# Interface mutations in a nanobody designed against a Methylomonas DUF2288 protein

The target was a DUF2288 domain-containing protein from Methylomonas.

Target sequence: MTDSLRDLEKTKLNQETSLISWLELQRFFAAGLAISVEKELDLVEVAYQFSIDNKQIVNDWLQAKRIAPVSDQLARDWFENKADVWAVVVKPWILVQDATTRPSAINH

Starting nanobody sequence: EVQLVESGGGLVQPGGSLRLSCAASGFTIEENFMSWVRQAPGKGLEWIGRIGGMDIVQYNPSLESLVTISRDNSKNTLYLQMNSLRAEDTATYYCARDTGGRRNSVDGLDYWGQGTTVTVSS

This is the structural model for those sequences.
């Protein structure tokens, strides 16, 4: 039952995840709302943990540097390379992950 | 009546440490982004960093090794811990509420404290 509610929320978050150019996210970056997610983490799982306010796992990921606010250097690199990212909003944050590391076949 | 009151400034010797406090009233700091900014004599404003939801902190990279921003939501109070202080850290230090302006700038800061002065001198 709890797994069913989790699966429903993750399905919703997956449907809300979109491929977008980093150039389109500059106002989110400028406002400090962009959080980078390392390639080994499942972006939808991270979004789920944000959505349920799981401070412990989010802090663990921050400490391990598996997620972090997008740095000026990363933002500049993505801007110059016209990078695409997978993005999902969990207010007030936007979680972003470099699209070159995520298979496109899991968009369902 | 939004109020922000900084305290804890004073004279400190080089190499010393200091913790600044910012007591907030009229709003809940937990629900907001909060920033620290400083201004050295004769210089422009320098953004230090900010804290927001999930206690996620973003720092000015040039200061990240020298400072730690924290908050105590139960006391509605923001903190700035400064270590290994140098003469160049002499400044007036302000806390401010962030309404979603640009990171690394002061443009989105709508309410400011009066500041607390830190002097680093032998």
């Amino acid at each position: 039952m709890t797994d069913s509610l989790r699966d429903l929320e993750k399905t919703k978050l997956n449907q809300e995840t979109s491929l977008i150019s980093w150039l389109e996210l500059q106002r989110f970056f400028a406002a400090g709302l962009a959080i980078s997610v390392e390639k080994e983490l499942d972006l939808v799982e991270v979004a789920y943990q944000f959505s349920i306010d799981n401070k412990q796992i989010v802090n663990d990921w921050l400490q391990a540097k598996r997620i972090a606010p997008v740095s000026d250097q990363l933002a500049r690199d993505w801007f110059e390379n016209k990078a695409d990212v997978w993005a999902v909003v969990v207010k007030p944050w936007i979680l972003v992950q470099d699209a070159t590391t995520r298979p496109s076949a899991i968009n369902h | 009546e939004v109020q922000l009151v900084e305290s804890g400034g004073g004279l400190v010797q080089p190499g010393g440490s200091l913790r600044l406090s910012c007591a907030a009233s009229g709003f809940t700091i937990e629900e907001n982004f909060m920033s620290w900014v400083r201004q050295a004599p004769g210089k422009g404003l320098e953004w230090i960093g900010r804290i927001g939801g999930m206690d996620i902190v973003q720092y000015n990279p040039s200061l990240e090794s020298l400072v730690t921003i924290s908050r105590d939501n139960s006391k509605n109070t923001l903190y700035l811990q400064m270590n290994s202080l140098r003469a160049e850290d002499t400044a007036t230090y302000y806390c401010a509420r962030d309404t979603g302006g640009r990171r690394n700038s002061v443009d989105g800061l709508d309410y400011w404290g009066q500041g607390t002065t830190v002097t680093v001198s032998s």

All structures and effects on binding were predicted computationally, and none was measured.

## CDR1, CDR2 and CDR3 at the target surface

In round 1, the binder's Ile56 was mutated to Lys and Arg103 to Val (numbering is sequential along each chain). Predicted affinity decreased sharply from that of the starting design, which remained the baseline. Ile56, in CDR2, had rested against the target's Ile35, Phe50, Leu62, Pro69 and Trp93. Arg103, in CDR3, had lain against target Phe29 and Gly32, with a main-chain hydrogen bond to Ala30 and a salt bridge to Asp72. The variant could not be placed reliably. Either a charge in the hydrophobic patch or the loss of arginine's reach could have been responsible.

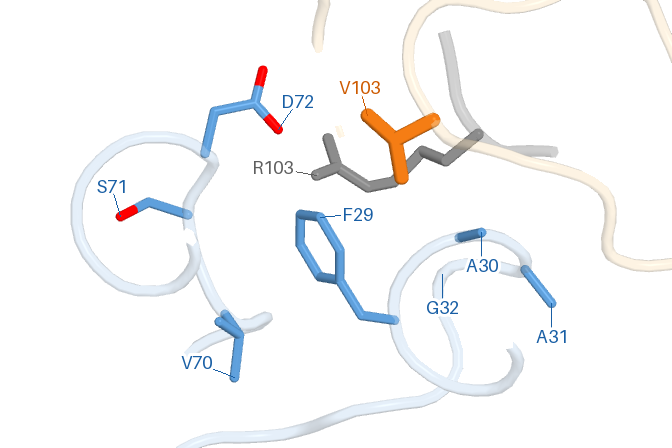
Arg103 to Val near target Phe29, Ala30 and Asp72, with the variant laid onto the earlier pose (old side chain gray, new one orange, target residues blue). Only one of the repeated predictions is pictured each time, with dashes for its possible hydrogen bonds; only those that persist from model to model count as bonds in the text.

Round 2 combined Gly53 to Leu with Met54 to Gly, both in CDR2, and the variant was predicted to bind far worse. Gly53 had only grazed target Trp93, whereas Met54 had contacted target Phe50, Asp53, Lys55 and Val58. No dependable pose emerged. Removal of the methionine side chain was a plausible cause, although the added bulk at position 53 may have contributed.

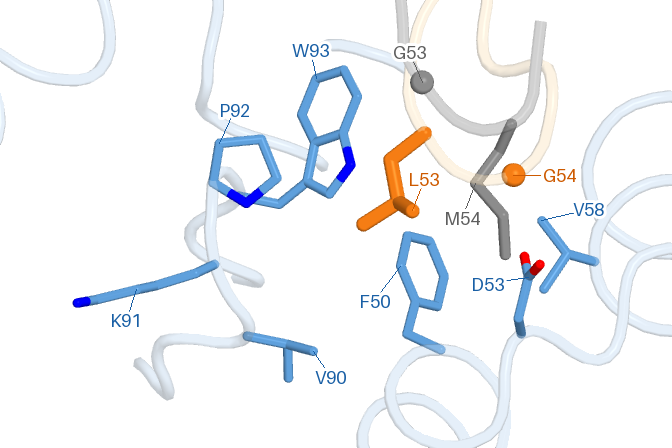
Met54 to Gly and Gly53 to Leu, with target Phe50, Asp53, Val58, Pro92 and Trp93.

Phe33 to Tyr, in CDR1, greatly decreased predicted affinity in round 3. The phenylalanine ring had sat against the target's Leu33, Pro92 and Trp93, and the tyrosine variant had no well-defined binding mode. Because tyrosine adds only a hydroxyl, the result suggested that this nonpolar site lacked either room or a hydrogen-bonding partner for it.

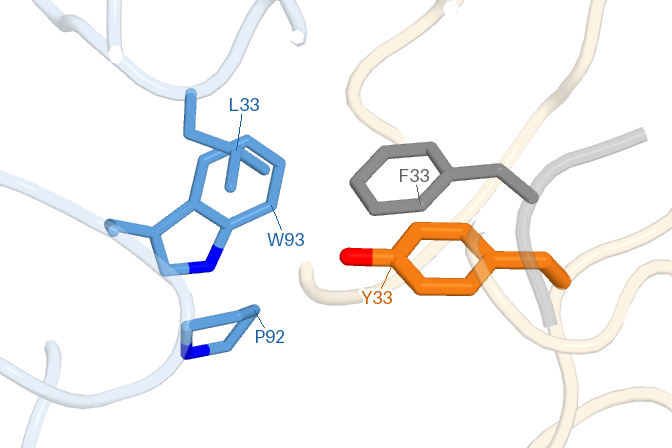
Binder Phe33 to Tyr beside target Leu33, Pro92 and Trp93.

In round 4, Met54 to Glu gave a binder predicted to bind much worse. Methionine had reached the target's hydrophobic Phe50 and Val58 as well as its charged Asp53 and Lys55. The new contacts could not be established, but a carboxylate would probably be costly to remove from water here and could be repelled by Asp53, despite the nearby lysine.

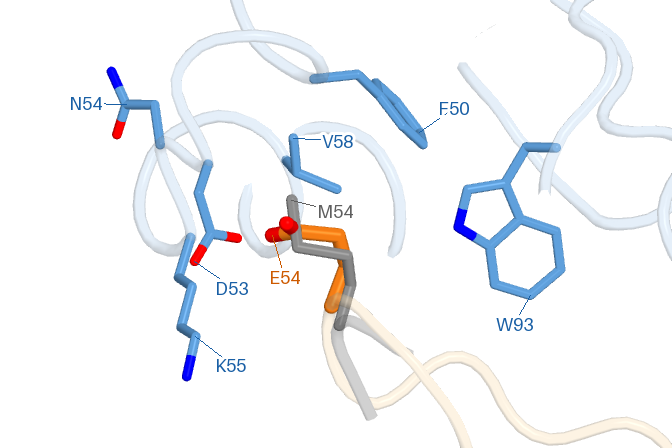
Met54 to Glu among target Phe50, Asp53, Lys55 and Val58.

Round 5 tested Ile56 to Asp, and predicted affinity decreased steeply. The complex could no longer be modelled with confidence. Isoleucine's partners on the target, including Ile35, Phe50 and Leu62, were all hydrophobic, so a short, charged side chain probably lost packing while finding nothing to offset its charge.

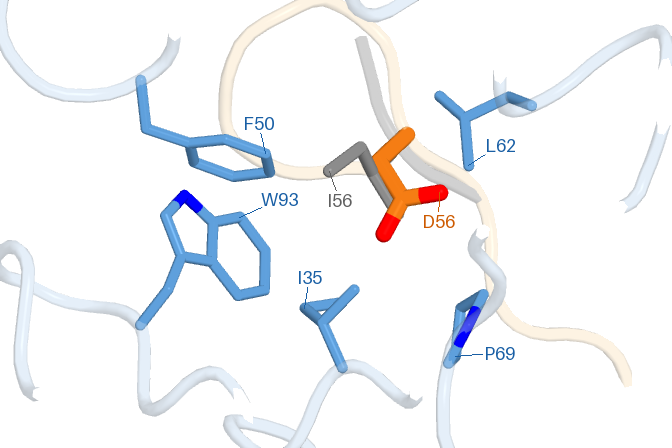
Ile56 to Asp, laid onto the earlier pose, with target Ile35, Phe50, Leu62, Pro69 and Trp93.

Arg50 to Leu in CDR2 and Arg103 to Leu were paired in round 6, producing a large decrease in predicted affinity. Arg50 had donated a hydrogen bond to the backbone of target Ala31. Leucine could supply neither that bond nor the salt bridge from position 103 to target Asp72. The variant's placement was uncertain, and the two effects could not be separated.

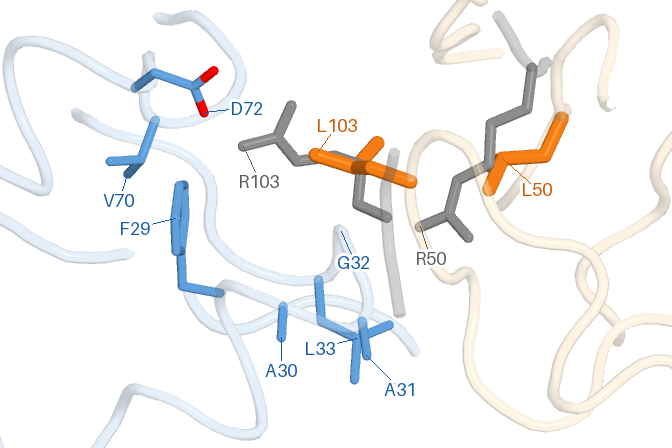
Arg103 to Leu and Arg50 to Leu near target Phe29, Ala30, Ala31 and Asp72.

The round 7 variant, carrying Met54 to His and Ile56 to Trp, was predicted to bind far worse. Both original side chains had leaned on target Phe50, and their replacements yielded no trustworthy pose. Tryptophan may have been too large for the space that isoleucine filled, or histidine too polar and rigid to replace methionine.

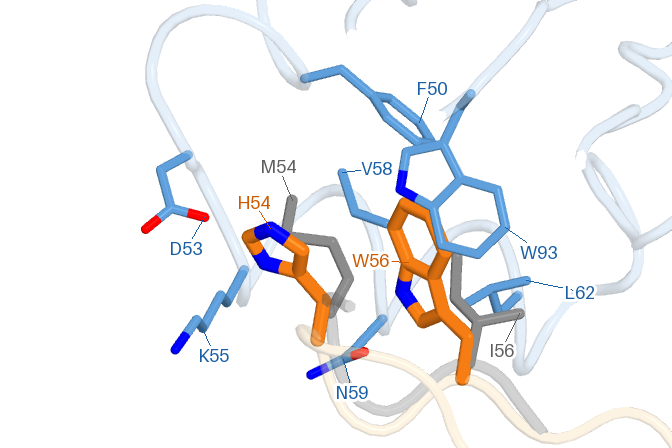
Ile56 to Trp and Met54 to His, laid onto the earlier pose, with target Phe50, Val58, Leu62 and Trp93.

## Around target residues Ala31 to Leu33

In round 8, Arg50 to Gln left predicted affinity essentially unchanged, and the mutation was not kept. The hydrogen bond to the backbone of target Ala31 disappeared, and glutamine made only a glancing contact with Gly32. Neither that bond nor the positive charge therefore appeared essential in this background.

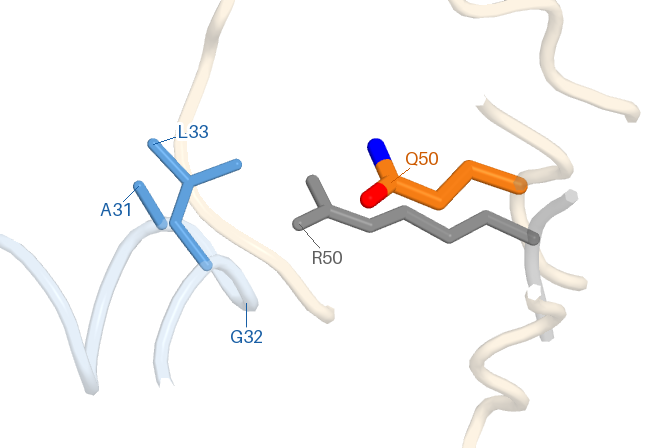
Arg50 to Gln beside target Ala31, Gly32 and Leu33.

Round 9 introduced Arg50 to Gly together with Asn104 to Thr in CDR3, and predicted affinity decreased. Asn104 had only brushed target Asp72, while Arg50 had bonded to Ala31. The variant lacked a reliable pose. Since glutamine had been tolerated, position 50 may have needed a side chain of some length, although an effect of Thr104 could not be excluded.

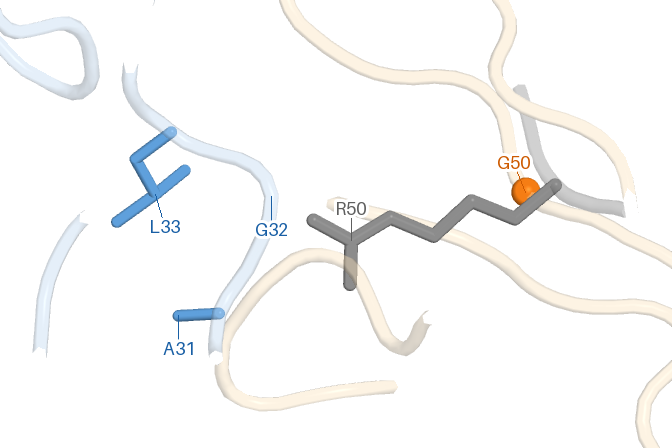
Arg50 to Gly beside target Ala31, Gly32 and Leu33.

Round 10 combined Phe33 to Leu with Gln58 to Leu in CDR2. The variant was predicted to bind far better and became the baseline. Where phenylalanine had contacted target Leu33, Pro92 and Trp93, leucine kept only Pro92, and position 58 kept target Gly32 but lost Pro69. Elsewhere, the backbone of binder Gly53 gained a hydrogen bond to target Trp93. The salt bridge from binder Glu30 to target Lys55 was lost, as was the packing of binder Ile56 against Pro69 and of binder Arg103 against Gly32.

These changes, mostly losses, did not readily explain so large a gain. A smaller residue at position 33 may have let CDR2 settle against Trp93, but neither mutation was tested alone.

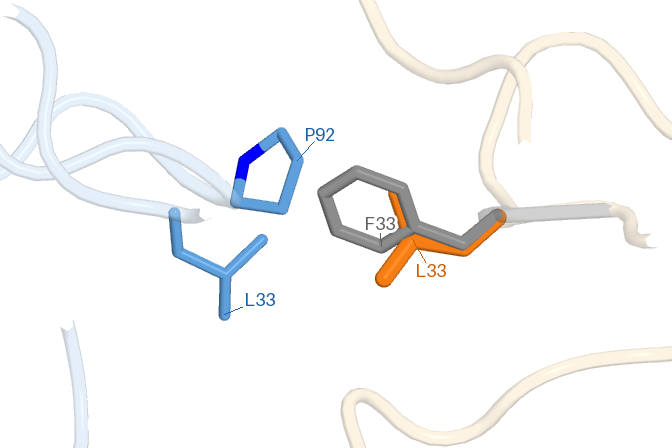
Binder Phe33 to Leu with target Leu33 and Pro92, the old binder laid onto the new pose.

## The target's Phe50 and Ala30 regions

Met54 to Arg, made on this baseline in round 11, sharply decreased predicted affinity. Methionine had been lying against target Phe50, Asp53, Asn54, Lys55 and Val58, and the arginine variant could not be positioned with confidence. Both signs of charge had now fared poorly here, suggesting that nonpolar packing mattered more than pairing with charged neighbors.

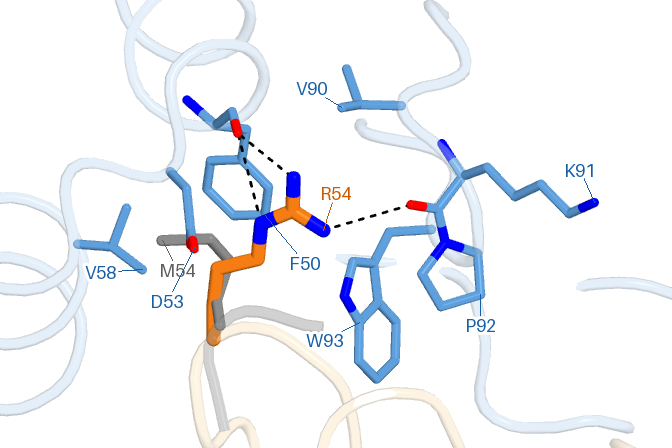
Met54 to Arg with target Phe50, Asp53, Val58 and Trp93.

With Arg103 to Glu in round 12, the nanobody was predicted to bind worse. In the baseline, the arginine side chain had rested on target Phe29 and hydrogen-bonded to the backbone of Phe29 and Ala30. Glutamate retained only the separate bond between its own main chain and that of Ala30, although binder Leu58 picked up target Pro69. The likely drawback was that a carboxylate cannot donate hydrogen bonds to backbone carbonyls.

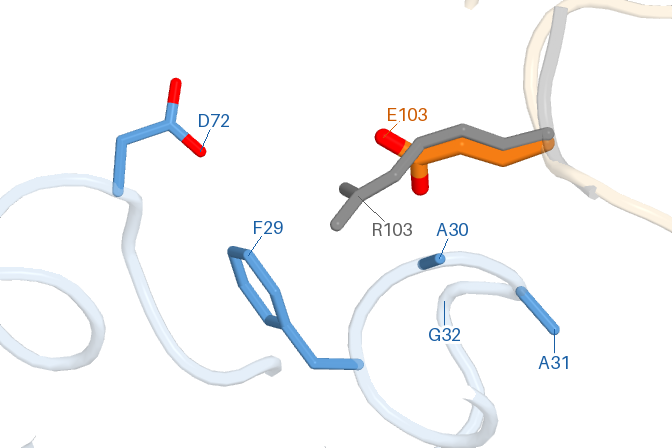
Arg103 to Glu near target Phe29, Ala30 and Asp72.

Round 13 paired Glu30 to His in CDR1 with Met54 to Arg, and the decrease in predicted affinity was large. Glu30 had sat close to the like-charged target Asp53, but any relief of that repulsion failed to restore a credible pose. Arg54 alone had been enough for such a loss, so little could be learned about His30.

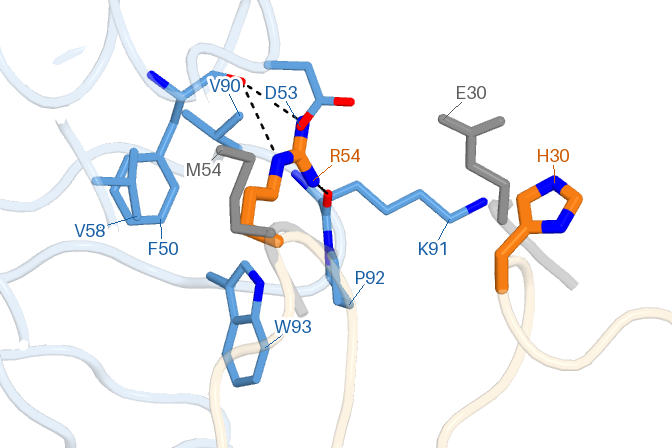
Met54 to Arg and Glu30 to His with target Phe50, Asp53, Val58 and Trp93.

In round 14, Arg103 to His decreased predicted affinity. Histidine kept the main-chain bond to target Ala30, hydrogen-bonded to the backbone of Ala30 and Gly32, and lay against Ala30, Ala31 and Gly32. Binder Arg50 also gained a bond to the Gly32 backbone, and binder Leu58 reached target Pro69. These gains did not account for the outcome. Like glutamate, however, histidine lost all contact with target Phe29, suggesting that arginine's reach or charge mattered.

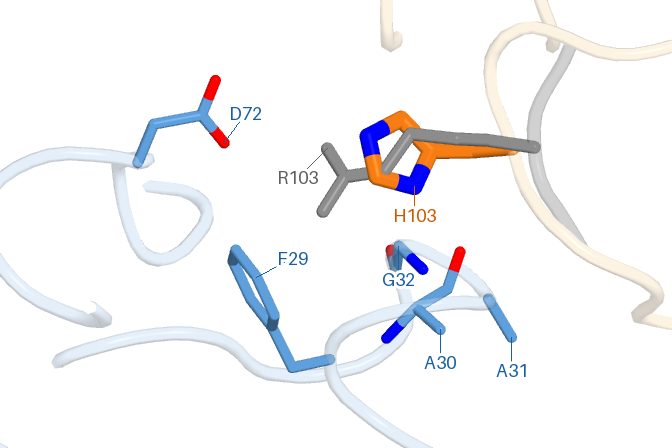
Arg103 to His near target Phe29, Ala30, Ala31 and Gly32.

The Arg50 to Ser variant of round 15 was predicted to bind much worse. Arginine had still been bonded to the backbone of target Ala31, and serine gave no dependable binding mode. Together with the glutamine, glycine and leucine variants of the starting design, this was consistent with a preference for a long, polar side chain.

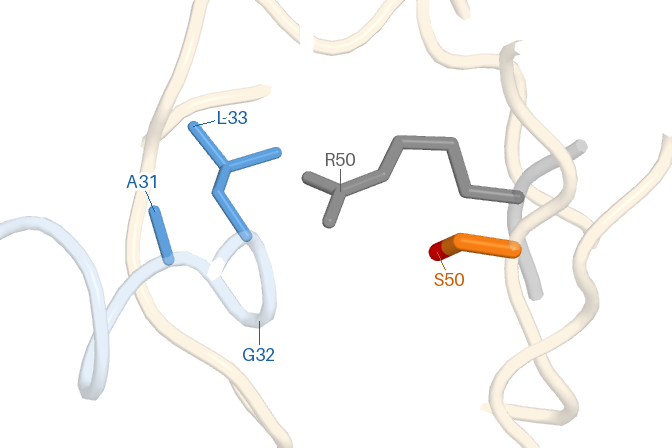
Arg50 to Ser beside target Ala31, Gly32 and Leu33.

## CDR2 against target Pro92 and Trp93

Round 16 combined Gly53 to Met with Arg102 to Tyr in CDR3. Predicted affinity stayed about the same, and the baseline was retained. Met53 preserved the backbone hydrogen bond to target Trp93 and added packing against Pro92 and Trp93. Tyr102 rested on target Ala30, where arginine had only skimmed Ala30 and Ala31. Binder Glu30 regained its salt bridge to Lys55, Arg50 bonded to the Gly32 backbone and Ile56 recovered Pro69, but binder Leu33 lost Pro92. The added contacts brought no evident benefit, and the two mutations may have offset each other.

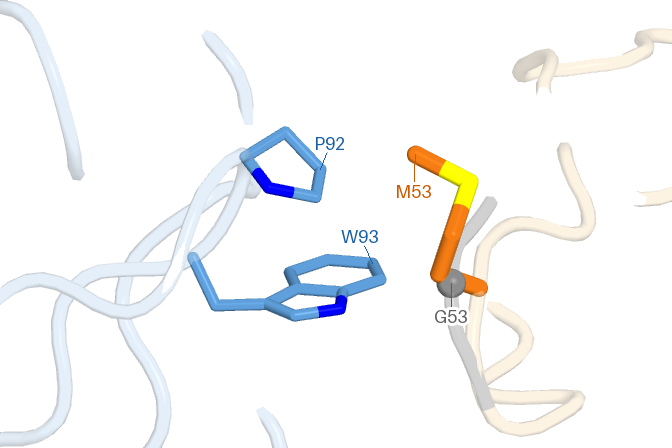
Gly53 to Met against target Pro92 and Trp93.

In round 17, Gly53 to Pro increased predicted affinity and was carried into the baseline. Proline kept the backbone hydrogen bond to target Trp93 and laid its ring against Pro92 and Trp93. Binder Leu33 also reached Trp93, Glu30 re-formed its salt bridge to target Lys55, and Arg50 added a bond to the backbone of target Gly32. Methionine had made similar contacts, so proline's advantage may have come from stiffening the loop or from leaving more room for binder Leu33.

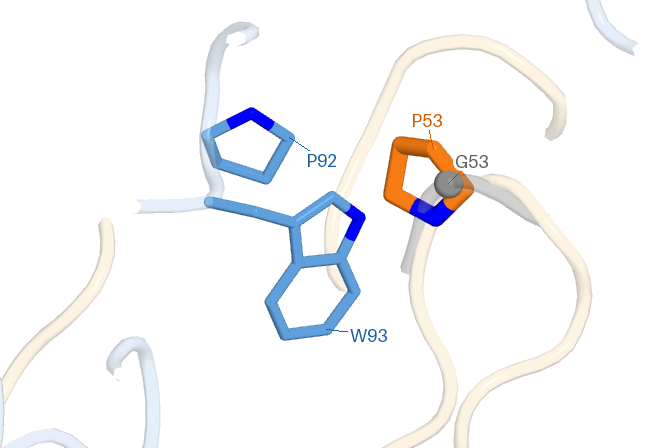
Gly53 to Pro against target Pro92 and Trp93.

Round 18 introduced Pro53 to Met and Arg103 to Lys, and this variant was predicted to bind worse than the new baseline. Methionine kept proline's contacts, but binder Leu33 lost target Trp93. Lysine preserved the main-chain bond to target Ala30 and formed a salt bridge to Asp72, while giving up arginine's side-chain bonds to the backbone of Phe29 and Ala30. A looser loop, the missing bonds or both could have caused the decrease.

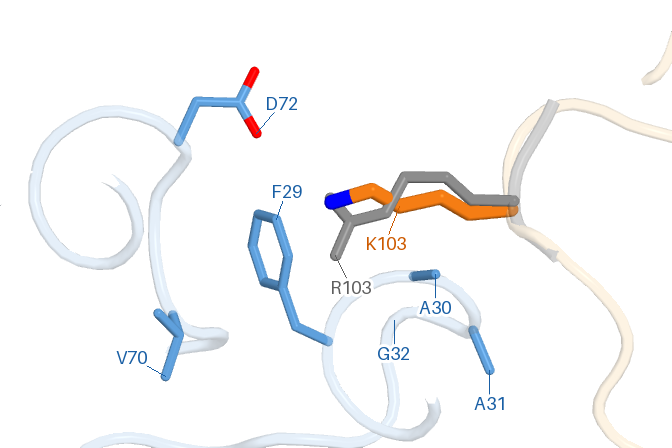
Arg103 to Lys near target Phe29, Ala30 and Asp72.

## The interface as a whole

The best design came from round 17 and carried Phe33 to Leu, Gly53 to Pro and Gln58 to Leu. It was predicted to bind far better than the starting nanobody, and its interface was modelled with confidence.

Final nanobody sequence: EVQLVESGGGLVQPGGSLRLSCAASGFTIEENLMSWVRQAPGKGLEWIGRIGPMDIVLYNPSLESLVTISRDNSKNTLYLQMNSLRAEDTATYYCARDTGGRRNSVDGLDYWGQGTTVTVSS

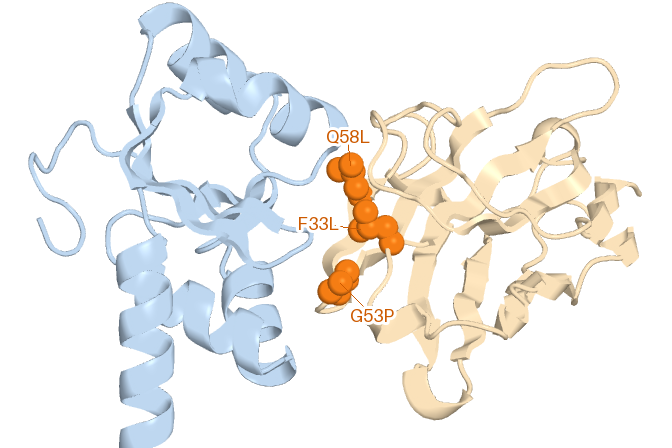
The whole final complex, with the target pale blue, the binder pale orange and the side chains that differ from the start as orange spheres.

The predictions favored a hydrophobic center supplied by CDR2, with flexible Met54 against target Phe50 and Val58 and branched Ile56 against target Ile35, Phe50 and Trp93. Beside it, they favored compact nonpolar residues facing target Pro92 and Trp93, namely proline at binder position 53 and leucine at position 33. The benefit of that leucine was seen only together with Leu58.

Along the target backbone from Phe29 to Gly32, the predictions favored long hydrogen-bond donors. Arginine fared best at binder position 103, and position 50 accepted arginine or, in the starting background, glutamine. The salt bridge from binder Glu30 to target Lys55 appeared secondary, since predicted affinity increased greatly in the round that lost it.

The predictions argued against charge at binder positions 54 and 56, tyrosine at 33, very short side chains at 50, and glutamate or histidine at 103. Glycine or histidine at 54 and tryptophan at 56 also fared poorly, though each was tested only alongside another mutation. Additional contacts alone were an unreliable guide to predicted affinity.